The target is cysteine desulfurase from Lactobacillales.

Target sequence: MAFTQTATLKNSNHVYRVSPTVKGYTLRDNGFVETKAGNFQLIRSLDDLVVGHRGLKLKVSVDKAMKQLKISTTTKDGLQTVQLYGNEKNAYAIEKLEFILEGLVERGVLEEV

Starting minibinder: HNLSPGERAREEARRQREQRRELAASNILDIIEDTQEIPILQRLIALLERAGASGAALQAARNALAATRKNLRDDIIDLIYYLQ

Backbone model:
């Protein structure tokens, strides 16, 4: 999956881009880790804290220039990309993913297009 | 929390190691996907050239190949770092 200016998960109605005003400290304050190559990565569990589910994870990557991004969901071990939307069993994970991404919009990391 | 300073340091180190493993797994998946995508893009470019395509479609395919190669390089750099 290549970096792009806008990202959407398959079958989602939501389209996101990196906020044009984002700063590196904004990414770090929101849990992104700067990689050795200079890109930024956020990985978050989509499980219920009380009741474990499928162990799905949200992965958000932002490029070095903070202009491009990738968004995907993966298995618990992180080794397989999963299609989240379009499966009723993923309803909780979808709700949590959207809550996380809406929070990133509110905190100035992303914009919804 | 009731943890001593030494216990907090060990818990933080454990958390950092788990984060590094998680990032390494993320990079492994990215490498697999990029490695699979490169020959597909190379074939697409060859087909477009044989068909006499030019302009935007051919340039978009070449740009995608270049971006995928860059991503693969970045991912390999990051994976080497996480494994050390």
């Amino acid at each position: 999956m290549a970096f792009t200016q806008t990202a959407t998960l398959k079958n989602s109605n939501h389209v996101y881009r990196v906020s044009p005003t984002v700063k590196g400290y904004t990414l770090r304050d929101n849990g992104f880790v700067e990689t050795k190559a200079g890109n930024f990565q956020l990985i978050r569990s989509l499980d219920d804290l009380v009741v474990g589910h499928r162990g799905l994870k949200l992965k958000v990557s932002v490029d070095k220039a903070m202009k491009q991004l990738k968004i995907s969901t993966t298995t618990k071990d992180g080794l397989q990309t999963v299609q989240l939307y379009g499966n009723e069993k993923n309803a909780y994970a979808i709700e949590k993913l959207e809550f996380i991404l809406e929070g990133l919009v509110e905190r100035g990391v992303l914009e919804e297009v | 929390h009731n943890l001593s300073p030494g216990e907090r340091a060990r818990e933080e180190a454990r958390r950092q190691r788990e984060q590094r493993r998680e990032l390494a797994a993320s990079n492994i998946l990215d490498i697999i996907e990029d490695t699979q995508e490169i020959p597909i893009l190379q074939r697409l470019i060859a087909l477009l050239e044989r068909a006499g395509a030019s302009g935007a479609a051919l340039q978009a395919a070449r740009n995608a190949l270049a971006a995928t190669r860059k991503n693969l390089r970045d991912d390999i750099i990051d994976l080497i770092y996480y494994l050390q």

All structures and binding effects described here are computed predictions, not measurements.

The first step is S26E, in the binder's first helix, and it is predicted to hinder binding severely. The original serine hydrogen-bonds to the target's Q41 and K59. With glutamate there, the binder cannot be placed reliably on the target, so there are no new contacts to compare. S26 stays.

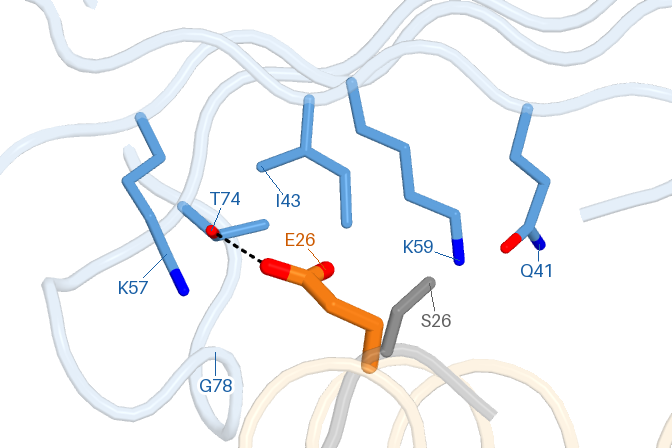
S26E beside target Q41 and K59, with the old side chain in gray, the new one in orange and target residues in blue. Only one of the repeated predictions is pictured each time, with dashes for its possible hydrogen bonds; only those that persist from model to model count as bonds in the text.

As far as predicted binding goes, S26A is detrimental. Alanine rests against the target's K59 and keeps the backbone hydrogen bond to it, but has no hydroxyl for the side-chain bonds to Q41 and K59. That loss probably outweighs a new hydrogen bond from binder N71 to the backbone of target M1.

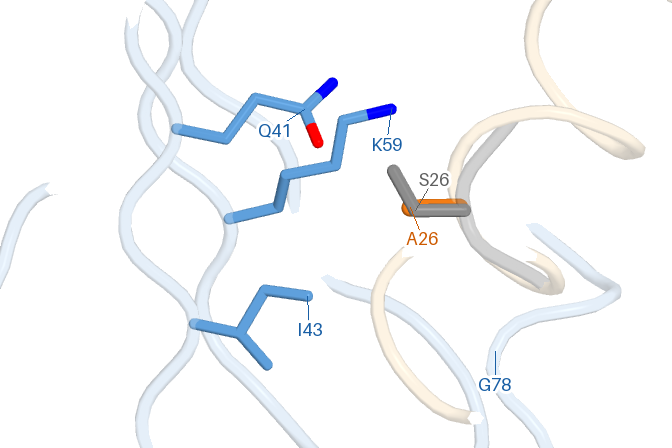
S26A with target Q41, I43 and K59.

With Y82M, in the binder's second helix, the complex is expected to form much less readily. The tyrosine only grazes target T35, and the methionine variant has no dependable modelled position on the target. So faint a contact does not explain so large a drop.

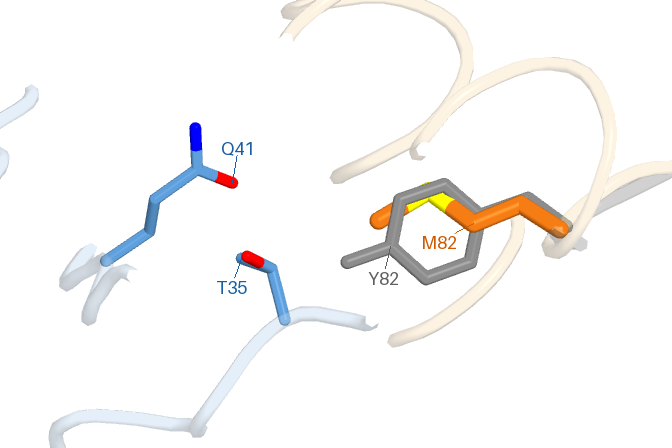
Y82M near target T35 and Q41.

For N71D, computed binding to the target is much higher. The asparagine, in the second helix, merely brushes target M1, A2 and F3, whereas aspartate forms a salt bridge with target K70. A negative charge beside that lysine, with almost no change in size, is the likely benefit. This becomes the best design so far.

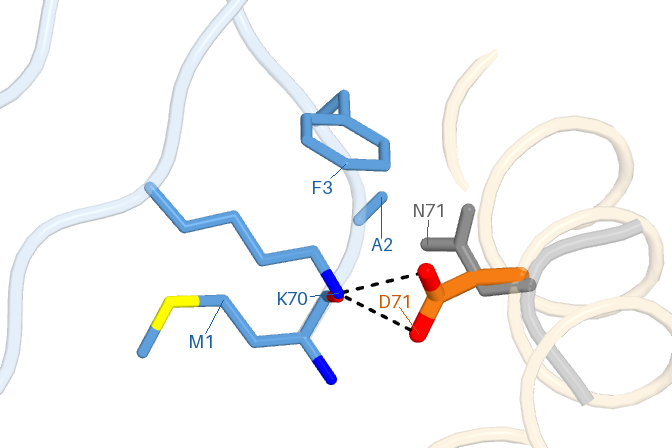
N71D with target M1, A2, F3 and K70.

Next comes L29N, and the result is predicted to bind about as tightly as the best design so far. Leucine, on the first helix, lies against L79 and Q80 in a target loop. Asparagine still touches L79 and hydrogen-bonds to its backbone, as well as to target K59 and T81. Polar bonds seem to make up for the lost greasy surface, but the replacement is not kept.

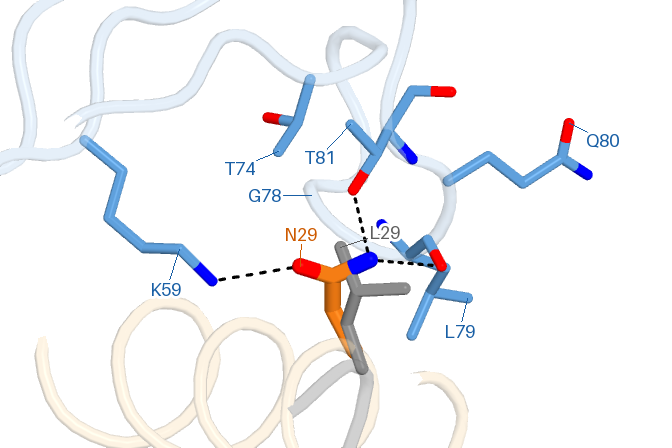
L29N among target K59, L79, Q80 and T81.

The E37R replacement is expected to leave the binder far less able to bind the target. Glutamate accepts a hydrogen bond from the backbone of target M1, while arginine hardly engages that residue. The start of the target chain plausibly suits an acidic partner better than a long, positive one.

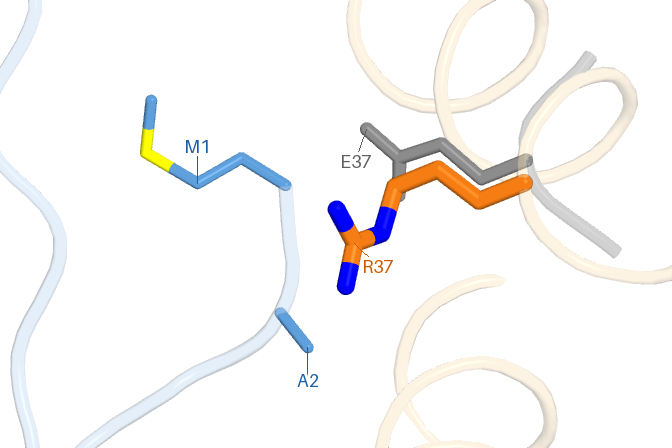
E37R next to target M1 and A2.

For this binder, D30Y hinders predicted binding. Aspartate's salt bridge with target K59 gives way to a ring lying against target M1, K59 and K70. Binder S26 gains contact with K59, but binder E37 loses its bond to the M1 backbone. Extra packing appears to be a poor trade for a negative charge among lysines.

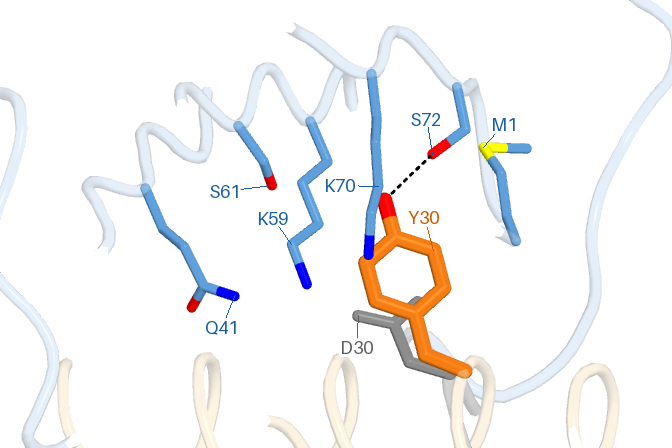
D30Y with target M1, K59 and K70.

S26E, now made alongside N71D, is highly detrimental to modelled binding. Where serine hydrogen-bonds to target K59, glutamate makes a salt bridge and a backbone hydrogen bond with it, presses against both K59 and target I43, and bonds to target T74. Elsewhere, binder L29 gains contact with target G78, and binder D78 stops packing against target T35. These mostly attractive contacts do not account for the result, though the longer, charged side chain may be costly to bury.

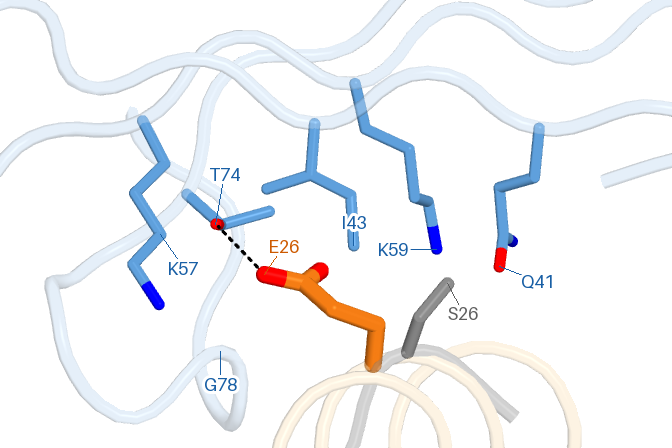
S26E with target I43, K59 and T74.

With Y81W, the complex is predicted to form about as readily. Either ring, late in the second helix, leans on target K36. The larger one finds no additional partner, which may be why nothing is gained, and tyrosine stays.

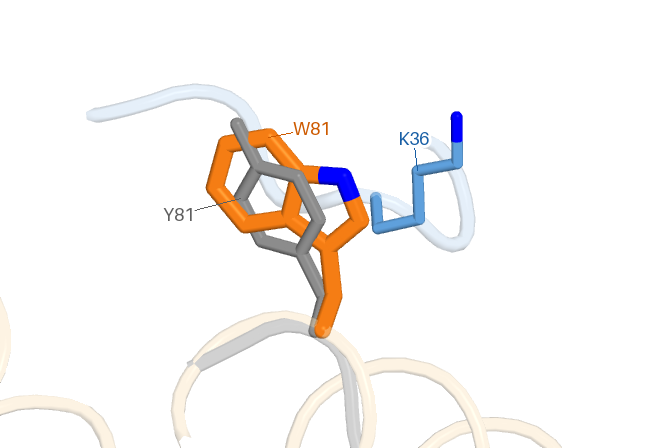
Y81W beside target K36.

For D34T, predicted binding is much lower. The first-helix aspartate hydrogen-bonds to the backbone of target M1, which threonine scarcely reaches. Binder D71 picks up packing with target F3 and a bond to its backbone, apparently too little to compensate. As with binder E37, losing an acidic link to M1 looks expensive.

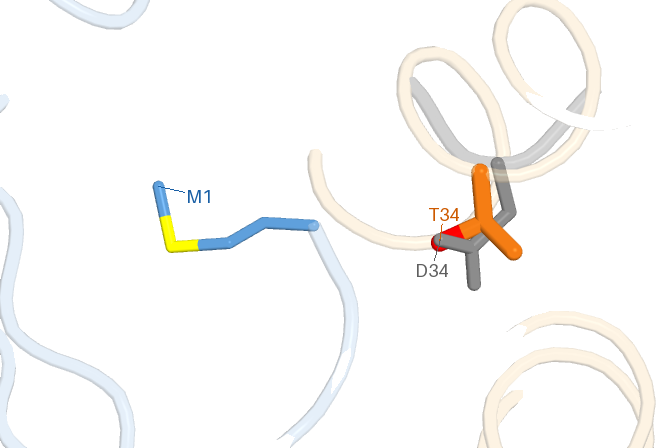
D34T beside target M1.

The next step, Y82N, gives a binder computed to be tighter than the best design so far. Tyrosine's glancing touch on target T35 disappears, and asparagine has no lasting partner on the target. Binder I77 and D78 also lose packing against target A37 and T35, respectively. The contacts explain neither the gain nor why methionine fares so differently in the starting design. Y82N is carried forward with N71D.

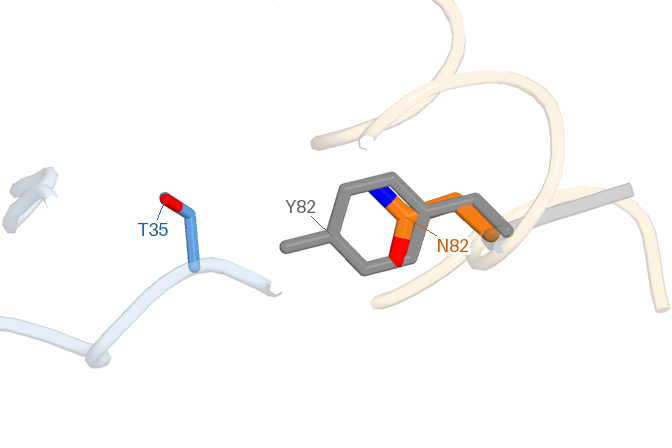
Y82N near target T35.

The L29W variant is expected to be far less able to bind. Tryptophan extends leucine's contacts with target L79 and Q80 to G78 and T81, and hydrogen-bonds to T81. Meanwhile, binder A25 loses target G78 and L79, and binder L23 loses target Q41. The bulky ring may prop the neighboring stretch of helix away from the target.

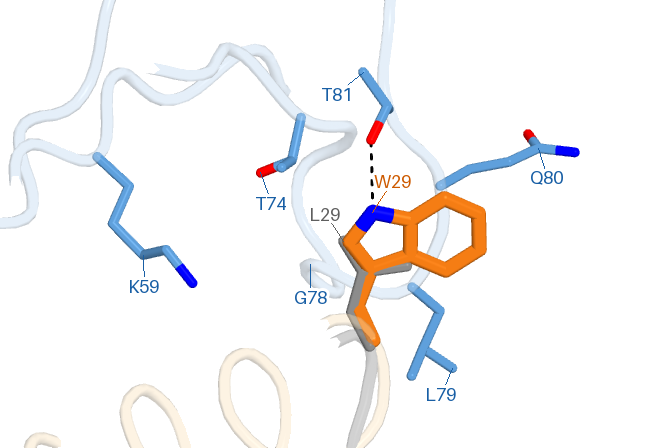
L29W along target G78, L79, Q80 and T81.

For this binder, D75N is predicted to help binding. The second-helix aspartate has no persistent contact with the target, and asparagine only skims target K70. Binder S26 also loses its hydrogen bond to target Q41, so the contacts offer no clear reason for the improvement. D75N joins N71D and Y82N in the best design so far.

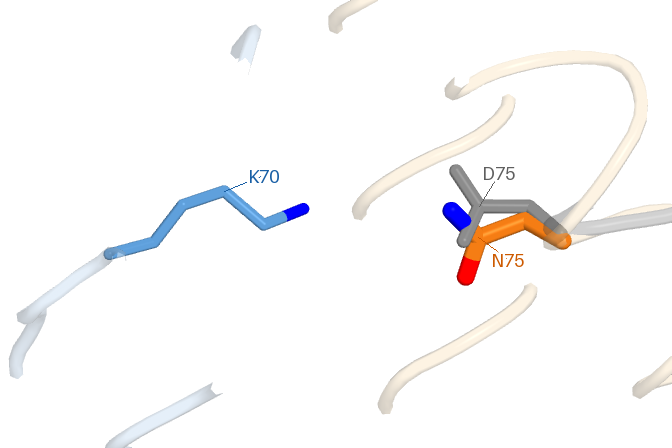
D75N near target K70.

As far as computed binding goes, D34P is strongly detrimental. Proline gives up aspartate's bond to the backbone of target M1, and binder E37 loses its own. Binder D30 loses its salt bridge with target K70, while binder E33 shifts from target T81 to M1. Proline cannot donate a helical backbone hydrogen bond, so a distorted first helix may lie behind these wider changes.

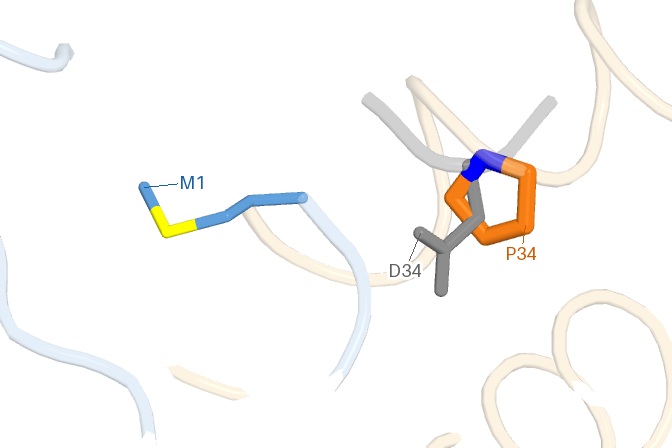
D34P beside target M1.

With L29S, the modelled complex forms about as readily. Serine keeps leucine's contact with target L79, drops the one with Q80 and adds a hydrogen bond to target T81. As with asparagine, a modest polar side chain seems to be an even trade here. Leucine remains.

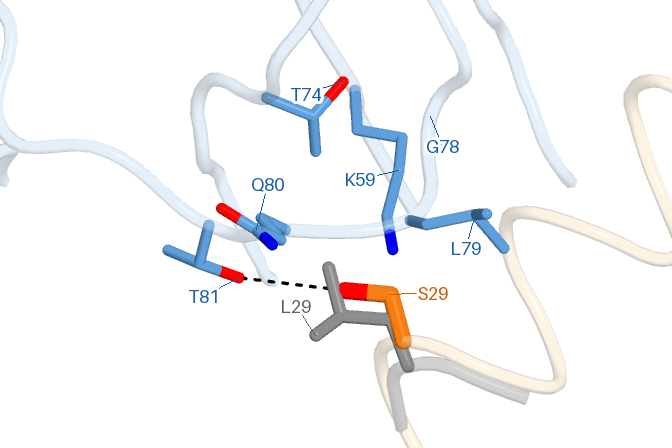
L29S with target L79, Q80 and T81.

For E33I, predicted binding holds roughly steady. Glutamate's hydrogen bond to target T81 is exchanged for isoleucine's packing against target M1. Either the two are worth about the same or neither matters much, and the replacement is not adopted.

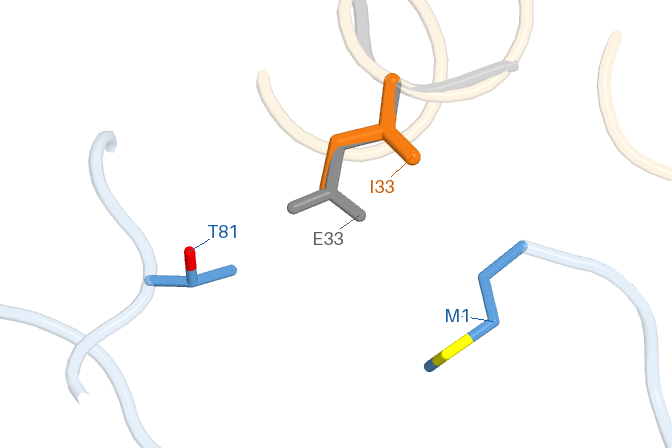
E33I with target M1 and T81.

Y81D yields a binder expected to be about as tight as the best design so far. Aspartate sits against target K36 as tyrosine does, without forming a salt bridge, and binder I77 and D78 regain their packing against target A37 and T35. An aromatic ring seems unnecessary here, but with no gain from removing it, Y81 stays.

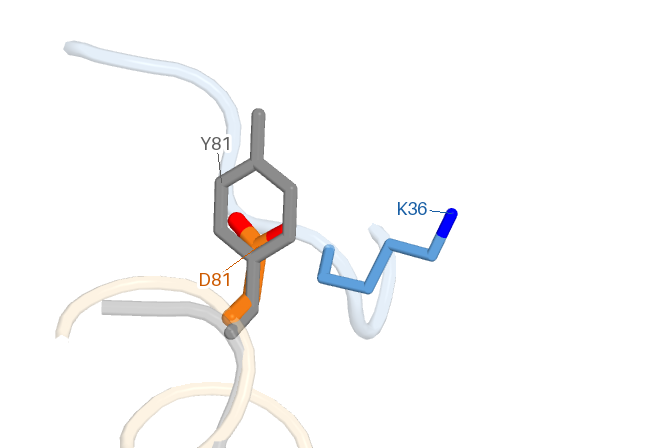
Y81D beside target K36.

The best design overall is N71D+D75N+Y82N. It is predicted to bind far better than the start, and its interface is modelled with confidence.

Final sequence: HNLSPGERAREEARRQREQRRELAASNILDIIEDTQEIPILQRLIALLERAGASGAALQAARNALAATRKDLRDNIIDLIYNLQ

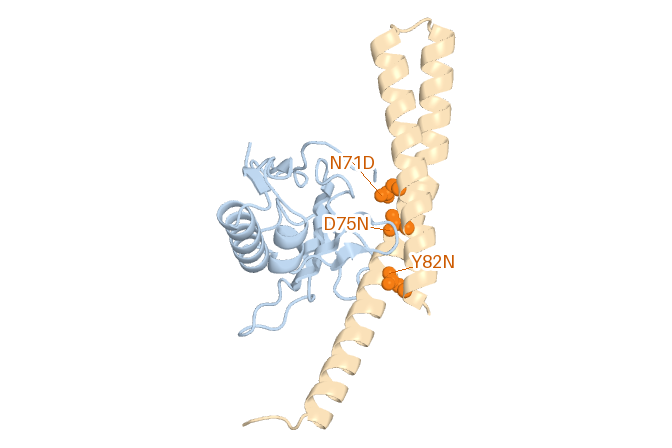
The whole final complex, with the target in pale blue, the binder in pale orange and the side chains of N71D+D75N+Y82N as orange spheres.

What the predictions favor against this target is well-placed acidic side chains. Binder D30 pairs with target K59 and K70, binder D71 also pairs with K70, and binder D34 and E37 hold the backbone of target M1. Binder position 26, facing target K59, does best with a small hydrogen-bonding serine among the residues tried. At the margins, binder positions 75 and 82 favor asparagine, for reasons the contacts leave open.

Other binder residues support the modelled interface but are never varied. On the first helix, E22 forms a salt bridge with target K57, L23 meets target Q41, and A25 and I28 give target L79 a nonpolar surface. On the second, D74, I77 and D78 grip the target between T35 and N39.

There is latitude at binder position 29, which accepts leucine, asparagine or serine, at 33, which accepts glutamate or isoleucine, and at 81, which accepts tyrosine, tryptophan or aspartate. The predictions argue against glutamate or alanine at 26, tryptophan's bulk at 29, methionine at 82, and giving up the acids at 30, 34 and 37. They also caution against judging a replacement by its own new contacts, since a larger side chain can touch more of the target while its neighbors lose their hold.